# Editing a minibinder against holo-[acyl-carrier-protein] synthase

A single phenylalanine lies among the strands that form this site on holo-[acyl-carrier-protein] synthase from Azoarcus sp. Around its ring are isoleucines, valines and small polar residues, with a glutamate toward one edge. The binder was a 69-residue miniprotein. All structures and outcomes here reflect how a predictive model saw the interface, and none came from an experiment.

Target sequence: MIHGIGTDIVHIARIRTSLERHGERFAERILAESEREAWRASRDPARFLAKRFAAKEAFGKALGTGVAVPATLHAVAVDHDALGKPLYRYGDGLQTYLDDRRLNAHLSLTDENDYVVAFAVIETR

Starting binder: SDEDDAGLSPEERAKKPRRNHFQLHNEIIEALRQGKTLDEIRAMVNNSKYPKLIKKLMRKLLDFLRSLQ

The predicted pose of the binder on its target:
């Protein structure tokens, strides 16, 4: 049963401008601790951040809380499975919140020219 | 860098694509709540007056929803 759906579109150049202006602190506001090493190794830091930001915004919309406690920017992370497919990971508090409500989230990320698009679907098991 | 000063303020540029996206997104959510099928919702999207990019993105959303079955 679908609990909620969230979508978000992020202009990569806006992220690039913010990174140029504010440096690594801007990235640290968006990235969970688990994501920071991969970001530093990324060939396209702005696109990487745009994907993570879009995914987390989409998640908050699908959950119905927005990006706010319990689904803060640092509580939501993006990881990949063995085939490279993106998926959500959660801090302990958010994981417990989702488990208590029997919620599962699905993520789709794509690029369209200068934009990143994220789709999040949350369903009840 | 196109400092995003092509006649629009930063707020206006940020709002334009997001407004159209939110409008069609909400229509899709409402149709799902009304029990419409994914095929019915796809026809609604195809027949809408939204820009081609927004319709393309919402069709991708519908493909994603189908893949979760």
């Amino acid at each position: 049963m679908i609990h909620g759906i969230g979508t978000d579109i992020v202009h990569i150049a806006r992220i690039r401008t913010s990174l140029e202006r504010h440096g690594e602190r801007f990235a640290e506001r968006i990235l969970a601790e688990s994501e920071r090493e991969a970001w530093r190794a990324s060939r396209d830091p702005a696109r990487f951040l745009a994907k993570r930001f879009a995914a987390k915004e989409a998640f908050g919309k699908a959950l119905g809380t927005g990006v706010a406690v319990p689904a803060t920017l640092h509580a939501v992370a993006v990881d990949h499975d063995a085939l490279g497919k993106p998926l959500y990971r959660y801090g302990d508090g958010l994981q417990t919140y989702l488990d208590d409500r029997r919620l599962n989230a699905h993520l789709s990320l794509t690029d369209e020219n200068d934009y990143v698009v994220a789709f999040a679907v949350i369903e009840t098991r | 860098s196109d400092e995003d000063d092509a006649g629009l303020s930063p707020e206006e540029r940020a709002k334009k694509p997001r407004r159209n996206h939110f409008q069609l997104h909400n229509e899709i959510i409402e149709a799902l709540r009304q029990g419409k099928t994914l095929d019915e919702i796809r026809a609604m999207v195809n027949n809408s007056k939204y820009p081609k990019l927004i319709k393309k993105l919402m069709r991708k959303l519908l493909d994603f929803l189908r893949s979760l079955q």

The starting binder met the target with two helices. From helix 1, His21, His25 and Ile29 followed the target strand running from Ile5 to Ile9. From helix 3, Leu57, Leu61, Phe64, Leu65 and Leu68 covered a largely nonpolar surface that included the phenylalanine, target Phe119, while Lys56 and Lys60 formed salt bridges with target Glu112. Each round made one edit to the current lead, the best binder up to that point.

## Round 1: Asp5→Leu

The predicted effect of Asp5→Leu was positive, and this variant became the current lead. In the binder's N-terminal loop, the aspartate had made no lasting contact, and the leucine only grazed target Phe26. The binder repositioned, losing the His21 hydrogen bond and Leu61 contact with target Thr7, but also separating its Arg18 from the like-charged target Arg14. Relief of that repulsion may have helped, though the contacts explain the gain poorly.

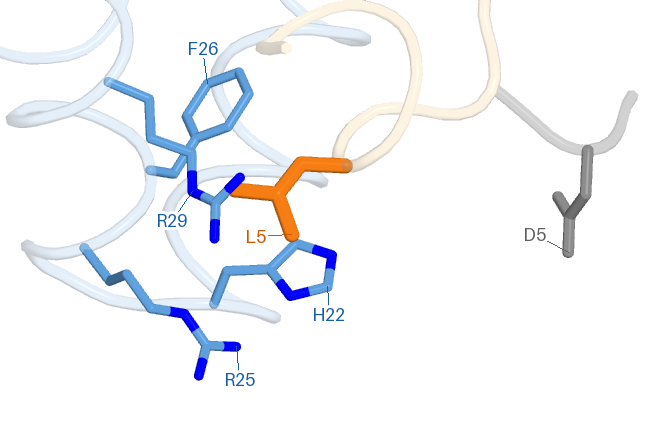
Asp5→Leu near target His22, Arg25, Phe26 and Arg29, with the old binder overlaid on the new pose, the old side chain gray, the new one orange and target residues blue. Only one of the repeated predictions is pictured each time, with dashes for its possible hydrogen bonds; some don't hold up in repeat predictions, and the text doesn't count them.

## Round 2: Arg13→Phe

Arg13→Phe underperformed the current lead in silico and was dropped. The helix 1 arginine had no regular partner, whereas the phenylalanine nestled against target Ile15, Phe26 and Phe53. The binder also moved, bringing its His25 against target Thr7. Reaching the hydrophobic patch may have compromised the fit elsewhere, but the contacts alone do not explain the decline.

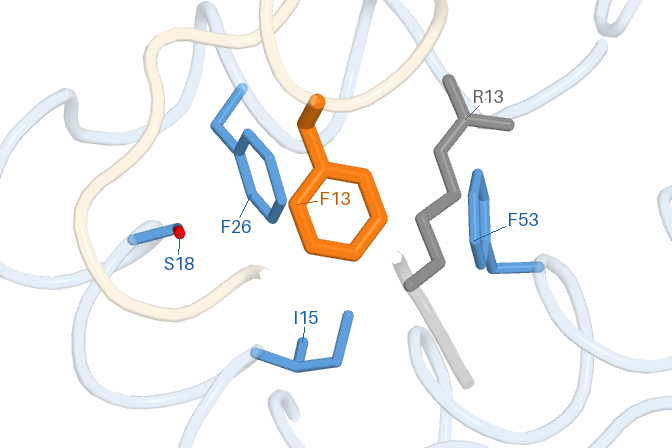
Arg13→Phe with target Ile15, Ser18, Phe26 and Phe53, the old binder overlaid on the new pose.

## Round 3: Leu32→Phe

For Leu32→Phe, the predicted effect was strongly negative. Late in helix 1, the leucine had just brushed target Ile2 and Ile5. The phenylalanine pressed more firmly on Ile5, and the binder changed position. A rigid ring may have been too bulky for this end of the helix. The leucine stayed.

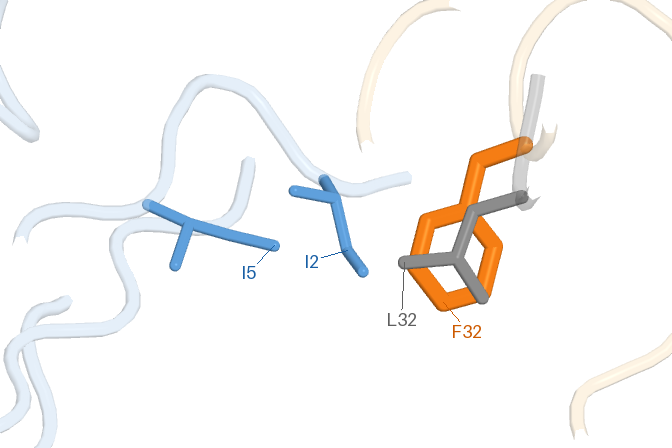
Leu32→Phe beside target Ile2 and Ile5.

## Round 4: Phe64→Leu

Phe64→Leu underperformed by a wide margin in silico and was discarded. From helix 3, the phenylalanine had spanned target His106, Leu107, Ser108, Phe119 and Val121. With leucine there, the binder could no longer be placed reliably. Leucine is hydrophobic too, so the broad, flat shape of the ring probably mattered.

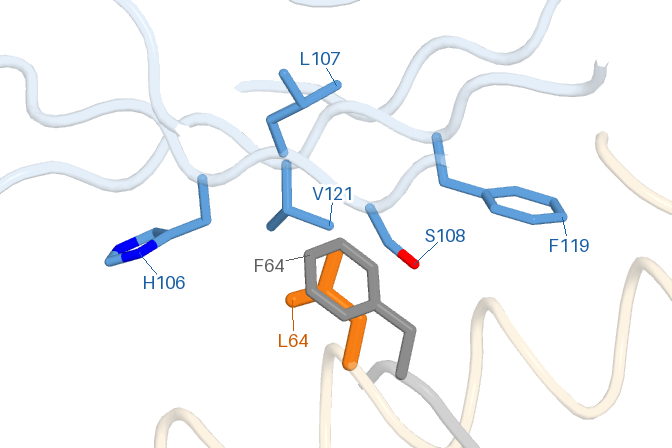
Phe64→Leu with target His106, Leu107, Ser108, Phe119 and Val121.

## Round 5: Asp2→Arg

The predicted effect of Asp2→Arg was neutral, so the current lead stood. The aspartate, near the tip of the N-terminal loop, had glancing contact with target Arg29. The arginine found no consistent partner, and the binder sat differently. Tolerance of a charge reversal suggested that the original contact was worth little.

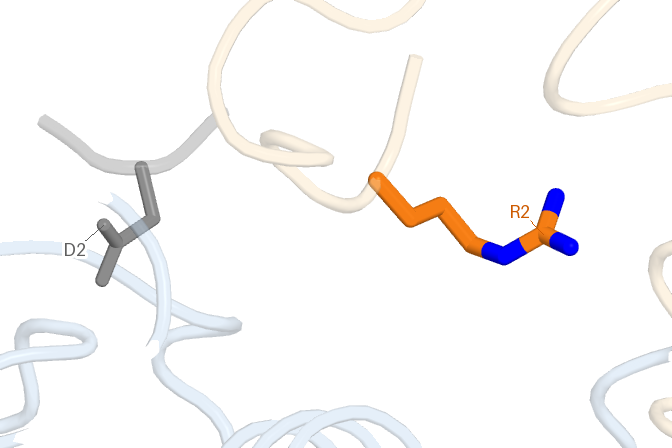
Asp2→Arg, with the old binder overlaid on the new pose and no target residue near enough to draw.

## Round 6: Lys56→Leu

With Lys56→Leu, the binder underperformed in silico, and the edit was set aside. The helix 3 lysine had paired with target Glu112, while the leucine engaged nothing consistently. The binder moved, and its Leu65 came off target Ile5. That lost packing, or a greasy side chain left without a partner, could have been the cost; this edit did not isolate the value of the salt bridge.

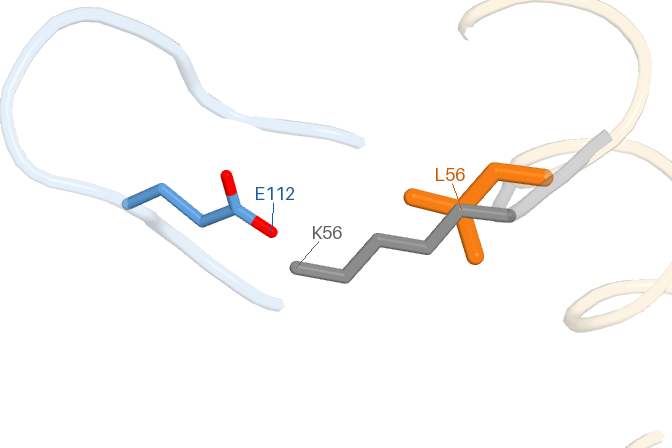
Lys56→Leu next to target Glu112.

## Round 7: Lys56→Glu

Lys56→Glu ran level with the current lead in silico and was not adopted. It too removed the salt bridge to target Glu112, made no stable replacement contact and altered the binder's placement. The bridge therefore appeared dispensable, and its loss alone could not explain round 6. This position seemed to prefer a polar side chain, whichever charge it carried.

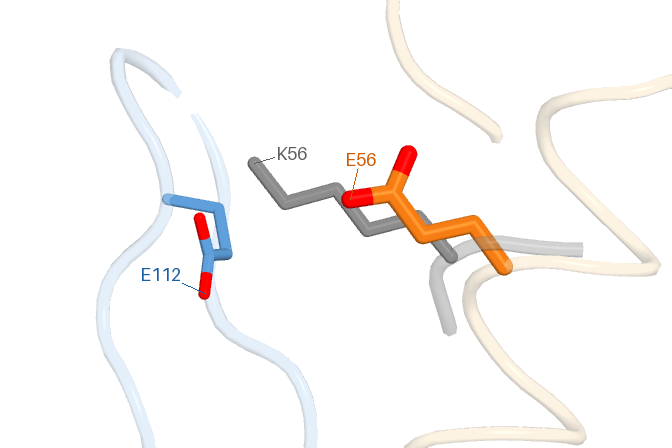
Lys56→Glu next to target Glu112.

## Round 8: Phe64→Tyr

A large negative effect was predicted for Phe64→Tyr, which was rejected. The phenylalanine's seat across target His106, Leu107, Ser108, Phe119 and Val121 gave way to a complex with no dependable arrangement. Tyrosine adds only a hydroxyl, which may have lacked room or a hydrogen-bonding partner. Together with round 4, this suggested a site selective for both shape and polarity.

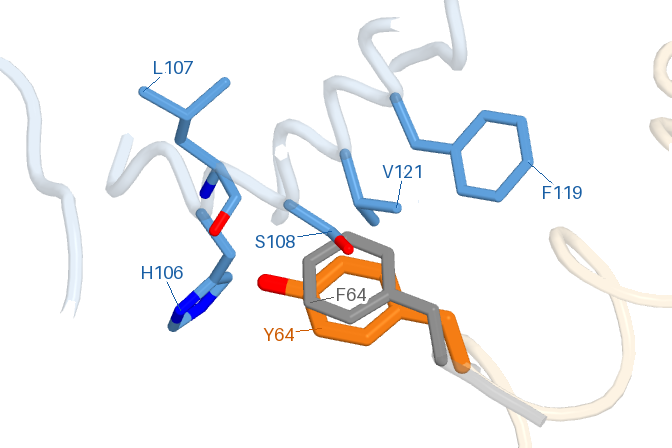
Phe64→Tyr with target His106, Leu107, Ser108, Phe119 and Val121.

## Round 9: Arg13→Glu

Arg13→Glu had no clear predicted effect, and the arginine was retained. Neither side chain held a contact with the target from this helix 1 position, although the binder's placement changed. As at position 56, either charge was acceptable while a hydrophobic replacement fared worse, consistent with a residue best left facing water.

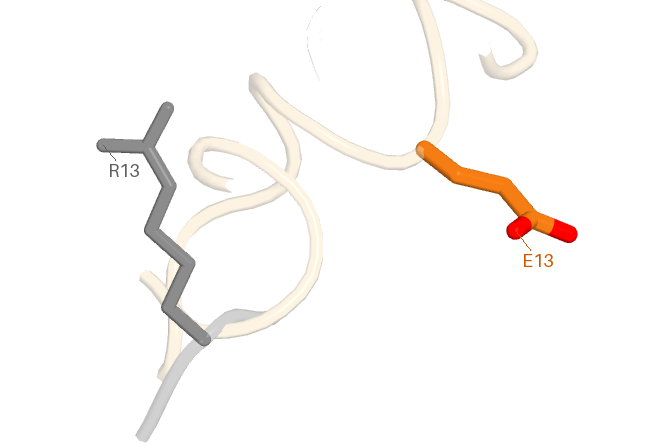
Arg13→Glu, with the old binder overlaid on the new pose and no target residue within drawing range.

## Round 10: Ile29→Leu

In silico, Ile29→Leu matched the current lead without replacing it. Both isomers rested on target Ile5 from helix 1. As the binder adjusted, its Arg33 gained a hydrogen bond to the backbone of target His3, and its Leu65 lost touch with target Ile5. Those changes may have offset each other.

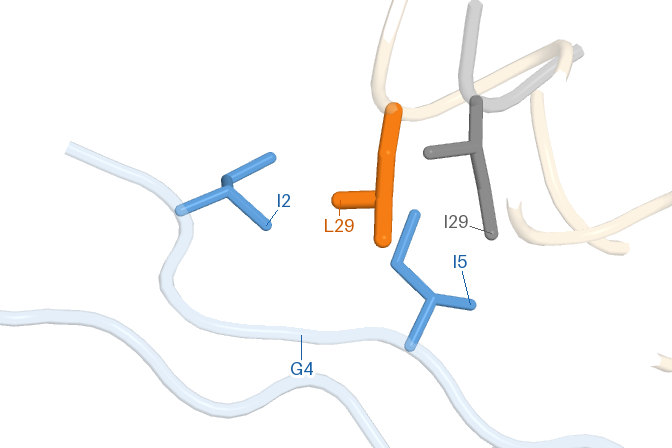
Ile29→Leu with target Ile2, Gly4 and Ile5.

## Round 11: Leu5→Val

The predicted effect of Leu5→Val was negligible, and leucine remained. A faint loop contact with target Phe26 was exchanged for an equally faint one with target Arg14, while binder His21 gained packing against target Ile9. Since valine served as well, the gain in round 1 perhaps came from removing aspartate more than from any specific fit of leucine.

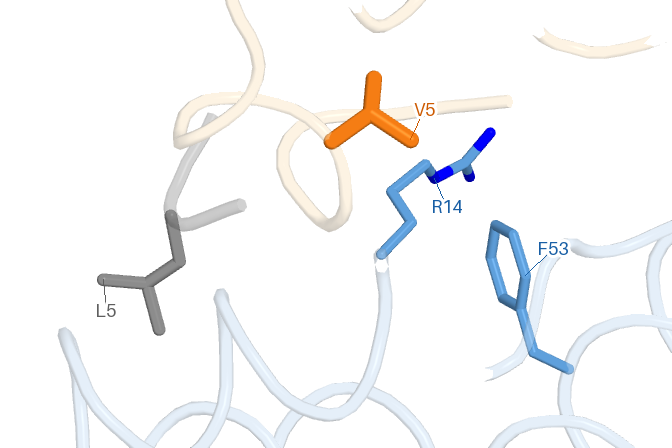
Leu5→Val near target Arg14 and Phe53, the old binder overlaid on the new pose.

## Round 12: Ala14→Asp

Ala14→Asp neither outperformed nor underperformed in silico, so it was not kept. The helix 1 alanine had skimmed target Ile9 and Val10; the aspartate made no persistent contact, and binder His21 again settled against target Ile9. The methyl group's light touch apparently contributed little.

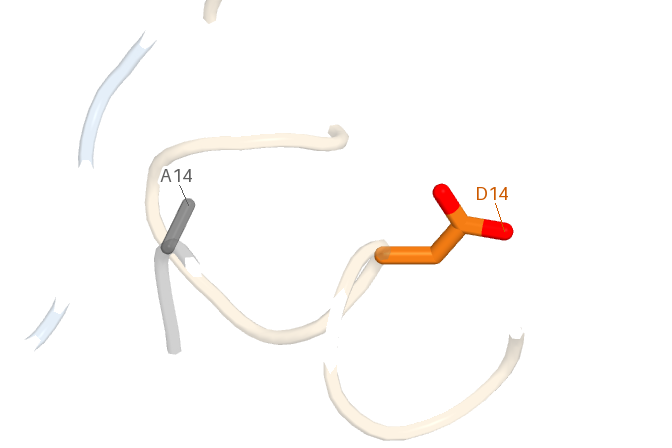
Ala14→Asp, with the old binder overlaid on the new pose and no target residue close enough to show.

## Round 13: Met58→Thr

Met58→Thr had a negative predicted effect and went no further. The helix 3 methionine had only just reached target Thr7, and the shorter threonine lost that contact. In the altered arrangement, binder His21 hydrogen-bonded to the backbone of target Thr7 and binder Phe22 met target Lys61, without making up the difference. Threonine is β-branched and less favorable in helices, so it may have weakened the binder's own structure.

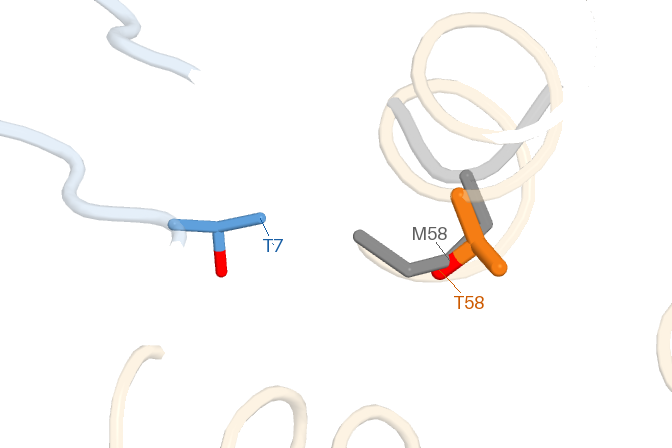
Met58→Thr beside target Thr7.

## Round 14: Leu68→Met

Leu68→Met badly underperformed the current lead in silico, and leucine was kept. At the end of helix 3, both side chains lay against target His106 and Val121, although the binder was displaced. The unchanged partners leave so large a drop unexplained. Possibly the compact, branched leucine held this corner better than a flexible methionine could.

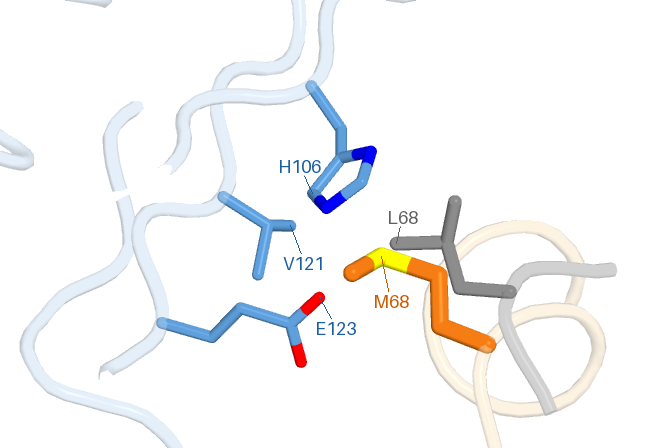
Leu68→Met with target His106, Val121 and Glu123.

## Round 15: His25→Phe

His25→Phe outperformed the current lead by a wide margin in silico and took its place. The helix 1 histidine had touched target Ile5 and hydrogen-bonded to target Thr7. Phenylalanine gave up that bond but covered target Ile5, Gly6, Thr7 and Phe119. Glycine has no side chain, so it plausibly let a flat, nonpolar ring lie close to the strand.

The binder also resettled. Its Arg18 and His21 came against target Ile9, and His21 regained its hydrogen bond to target Thr7. Meanwhile, binder Leu57, Lys60 and Leu61 lost packing with target Ile9, Phe119 and Ile5, respectively. The closer fit of helix 1 seemed to outweigh these losses on helix 3.

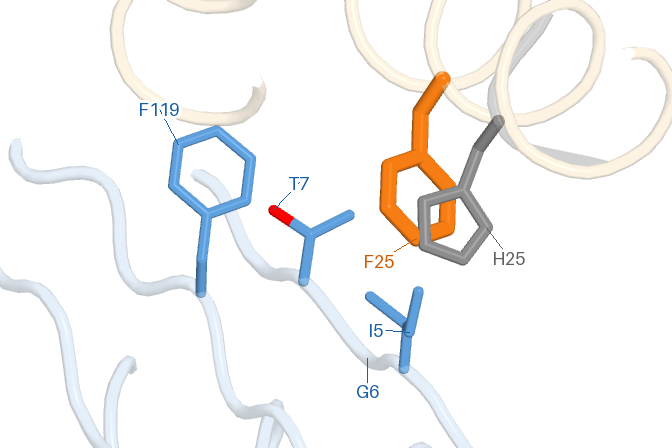
His25→Phe with target Ile5, Gly6, Thr7 and Phe119.

## Round 16: Leu61→Pro

The predicted effect of Leu61→Pro was sharply negative, and the edit was abandoned. Proline still touched target Phe119, as leucine had, but the binder moved and its His21 lost contact with that ring. Proline lacks the backbone NH needed for helical hydrogen bonding, so it probably distorted the middle of helix 3.

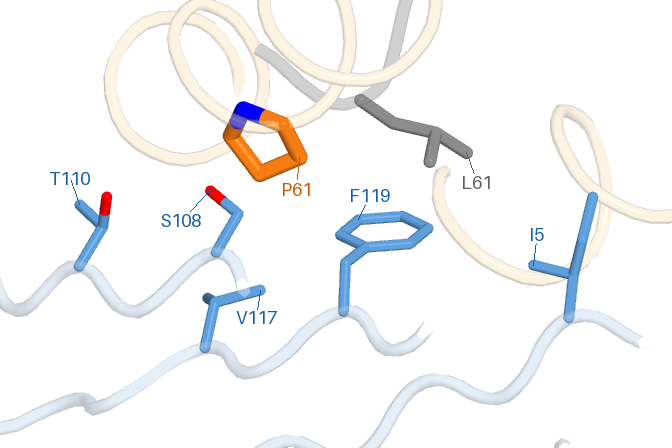
Leu61→Pro with target Ile5, Ser108, Thr110, Val117 and Phe119.

## Round 17: Pro17→Thr

Pro17→Thr outperformed in silico and was carried forward as the current lead. Both residues leaned on target Tyr115, and binder Leu53 now joined in against that ring. Removing a proline from within helix 1 may have relaxed the backbone and allowed a closer fit, which need not imply a special preference for threonine.

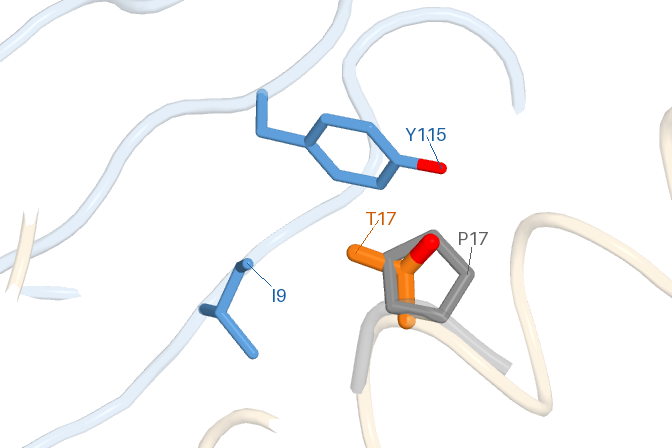
Pro17→Thr with target Ile9 and Tyr115.

## Round 18: Phe22→Ile

For Phe22→Ile, the predicted effect was essentially nil, and the current lead was unchanged. The helix 1 ring had rested against target Thr7, which isoleucine only brushed. Unlike binder Phe64, this aromatic residue could be traded for an aliphatic one, suggesting that its contact was secondary.

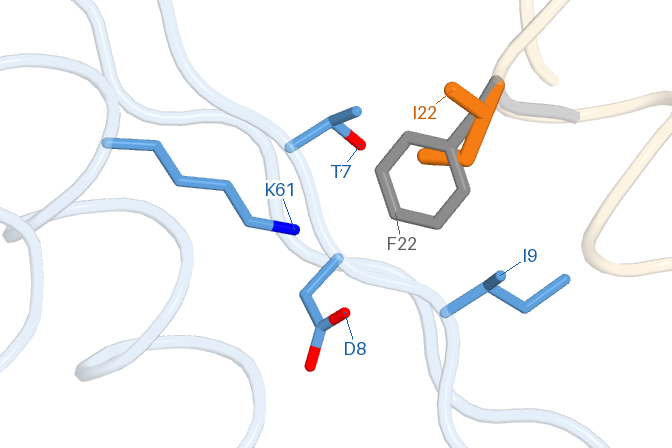
Phe22→Ile with target Thr7, Asp8, Ile9 and Lys61.

## Round 19: Ile29→Leu

Ile29→Leu, now tested alongside binder Phe25 and Thr17, again performed on a par with the current lead in silico and was not taken up. Either side chain lay against target Ile5. In both backgrounds, this helix 1 position seemed indifferent to where the side chain branched.

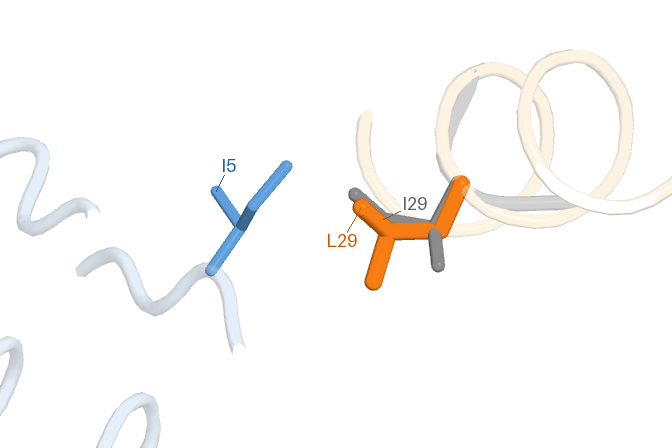
Ile29→Leu beside target Ile5.

## The final design

The best design overall was the one from round 17, carrying Asp5→Leu/Pro17→Thr/His25→Phe. It far outperformed the starting binder in silico, and its interface was predicted with confidence.

Final binder: SDEDLAGLSPEERAKKTRRNHFQLFNEIIEALRQGKTLDEIRAMVNNSKYPKLIKKLMRKLLDFLRSLQ

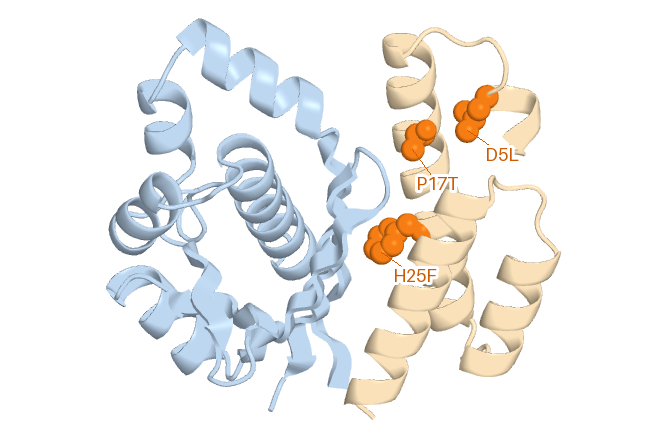
The whole final complex, with the target pale blue, the binder pale orange and the side chains that differ from the start as orange spheres.

## What this target wants from a binder

The predictions favor two phenylalanines flanking target Phe119. One, at binder position 25, also covers target Ile5, Gly6 and Thr7, where it did far better than histidine. The other, at position 64, spans target His106 to Ser108 and Val121, where neither leucine nor tyrosine could substitute. Beside it, leucine is preferred to methionine at position 68, against target His106 and Val121.

Nonpolar side chains support these anchors in the model: binder Leu61 and Met58 on target Phe119, isoleucine or leucine at position 29 on target Ile5, and binder Thr17 and Leu53 around target Tyr115. The final model also has binder His21 hydrogen-bonded to target Thr7, and salt bridges from binder Arg18 to target Asp8 and from binder Lys56 and Lys60 to target Glu112. Of those polar residues only Lys56 was edited, and its bridge appeared optional.

At the margins, the predictions favor leucine or valine over aspartate at binder position 5, and accept either charge at positions 2, 13 and 56. They argue against proline at helical positions 17 and 61, threonine at 58, a bulky ring at 32, and the hydrophobic replacements tried at 13 and 56. Extra contact did not by itself improve a design: the largest predicted gain came from fitting a nonpolar ring onto the central strands.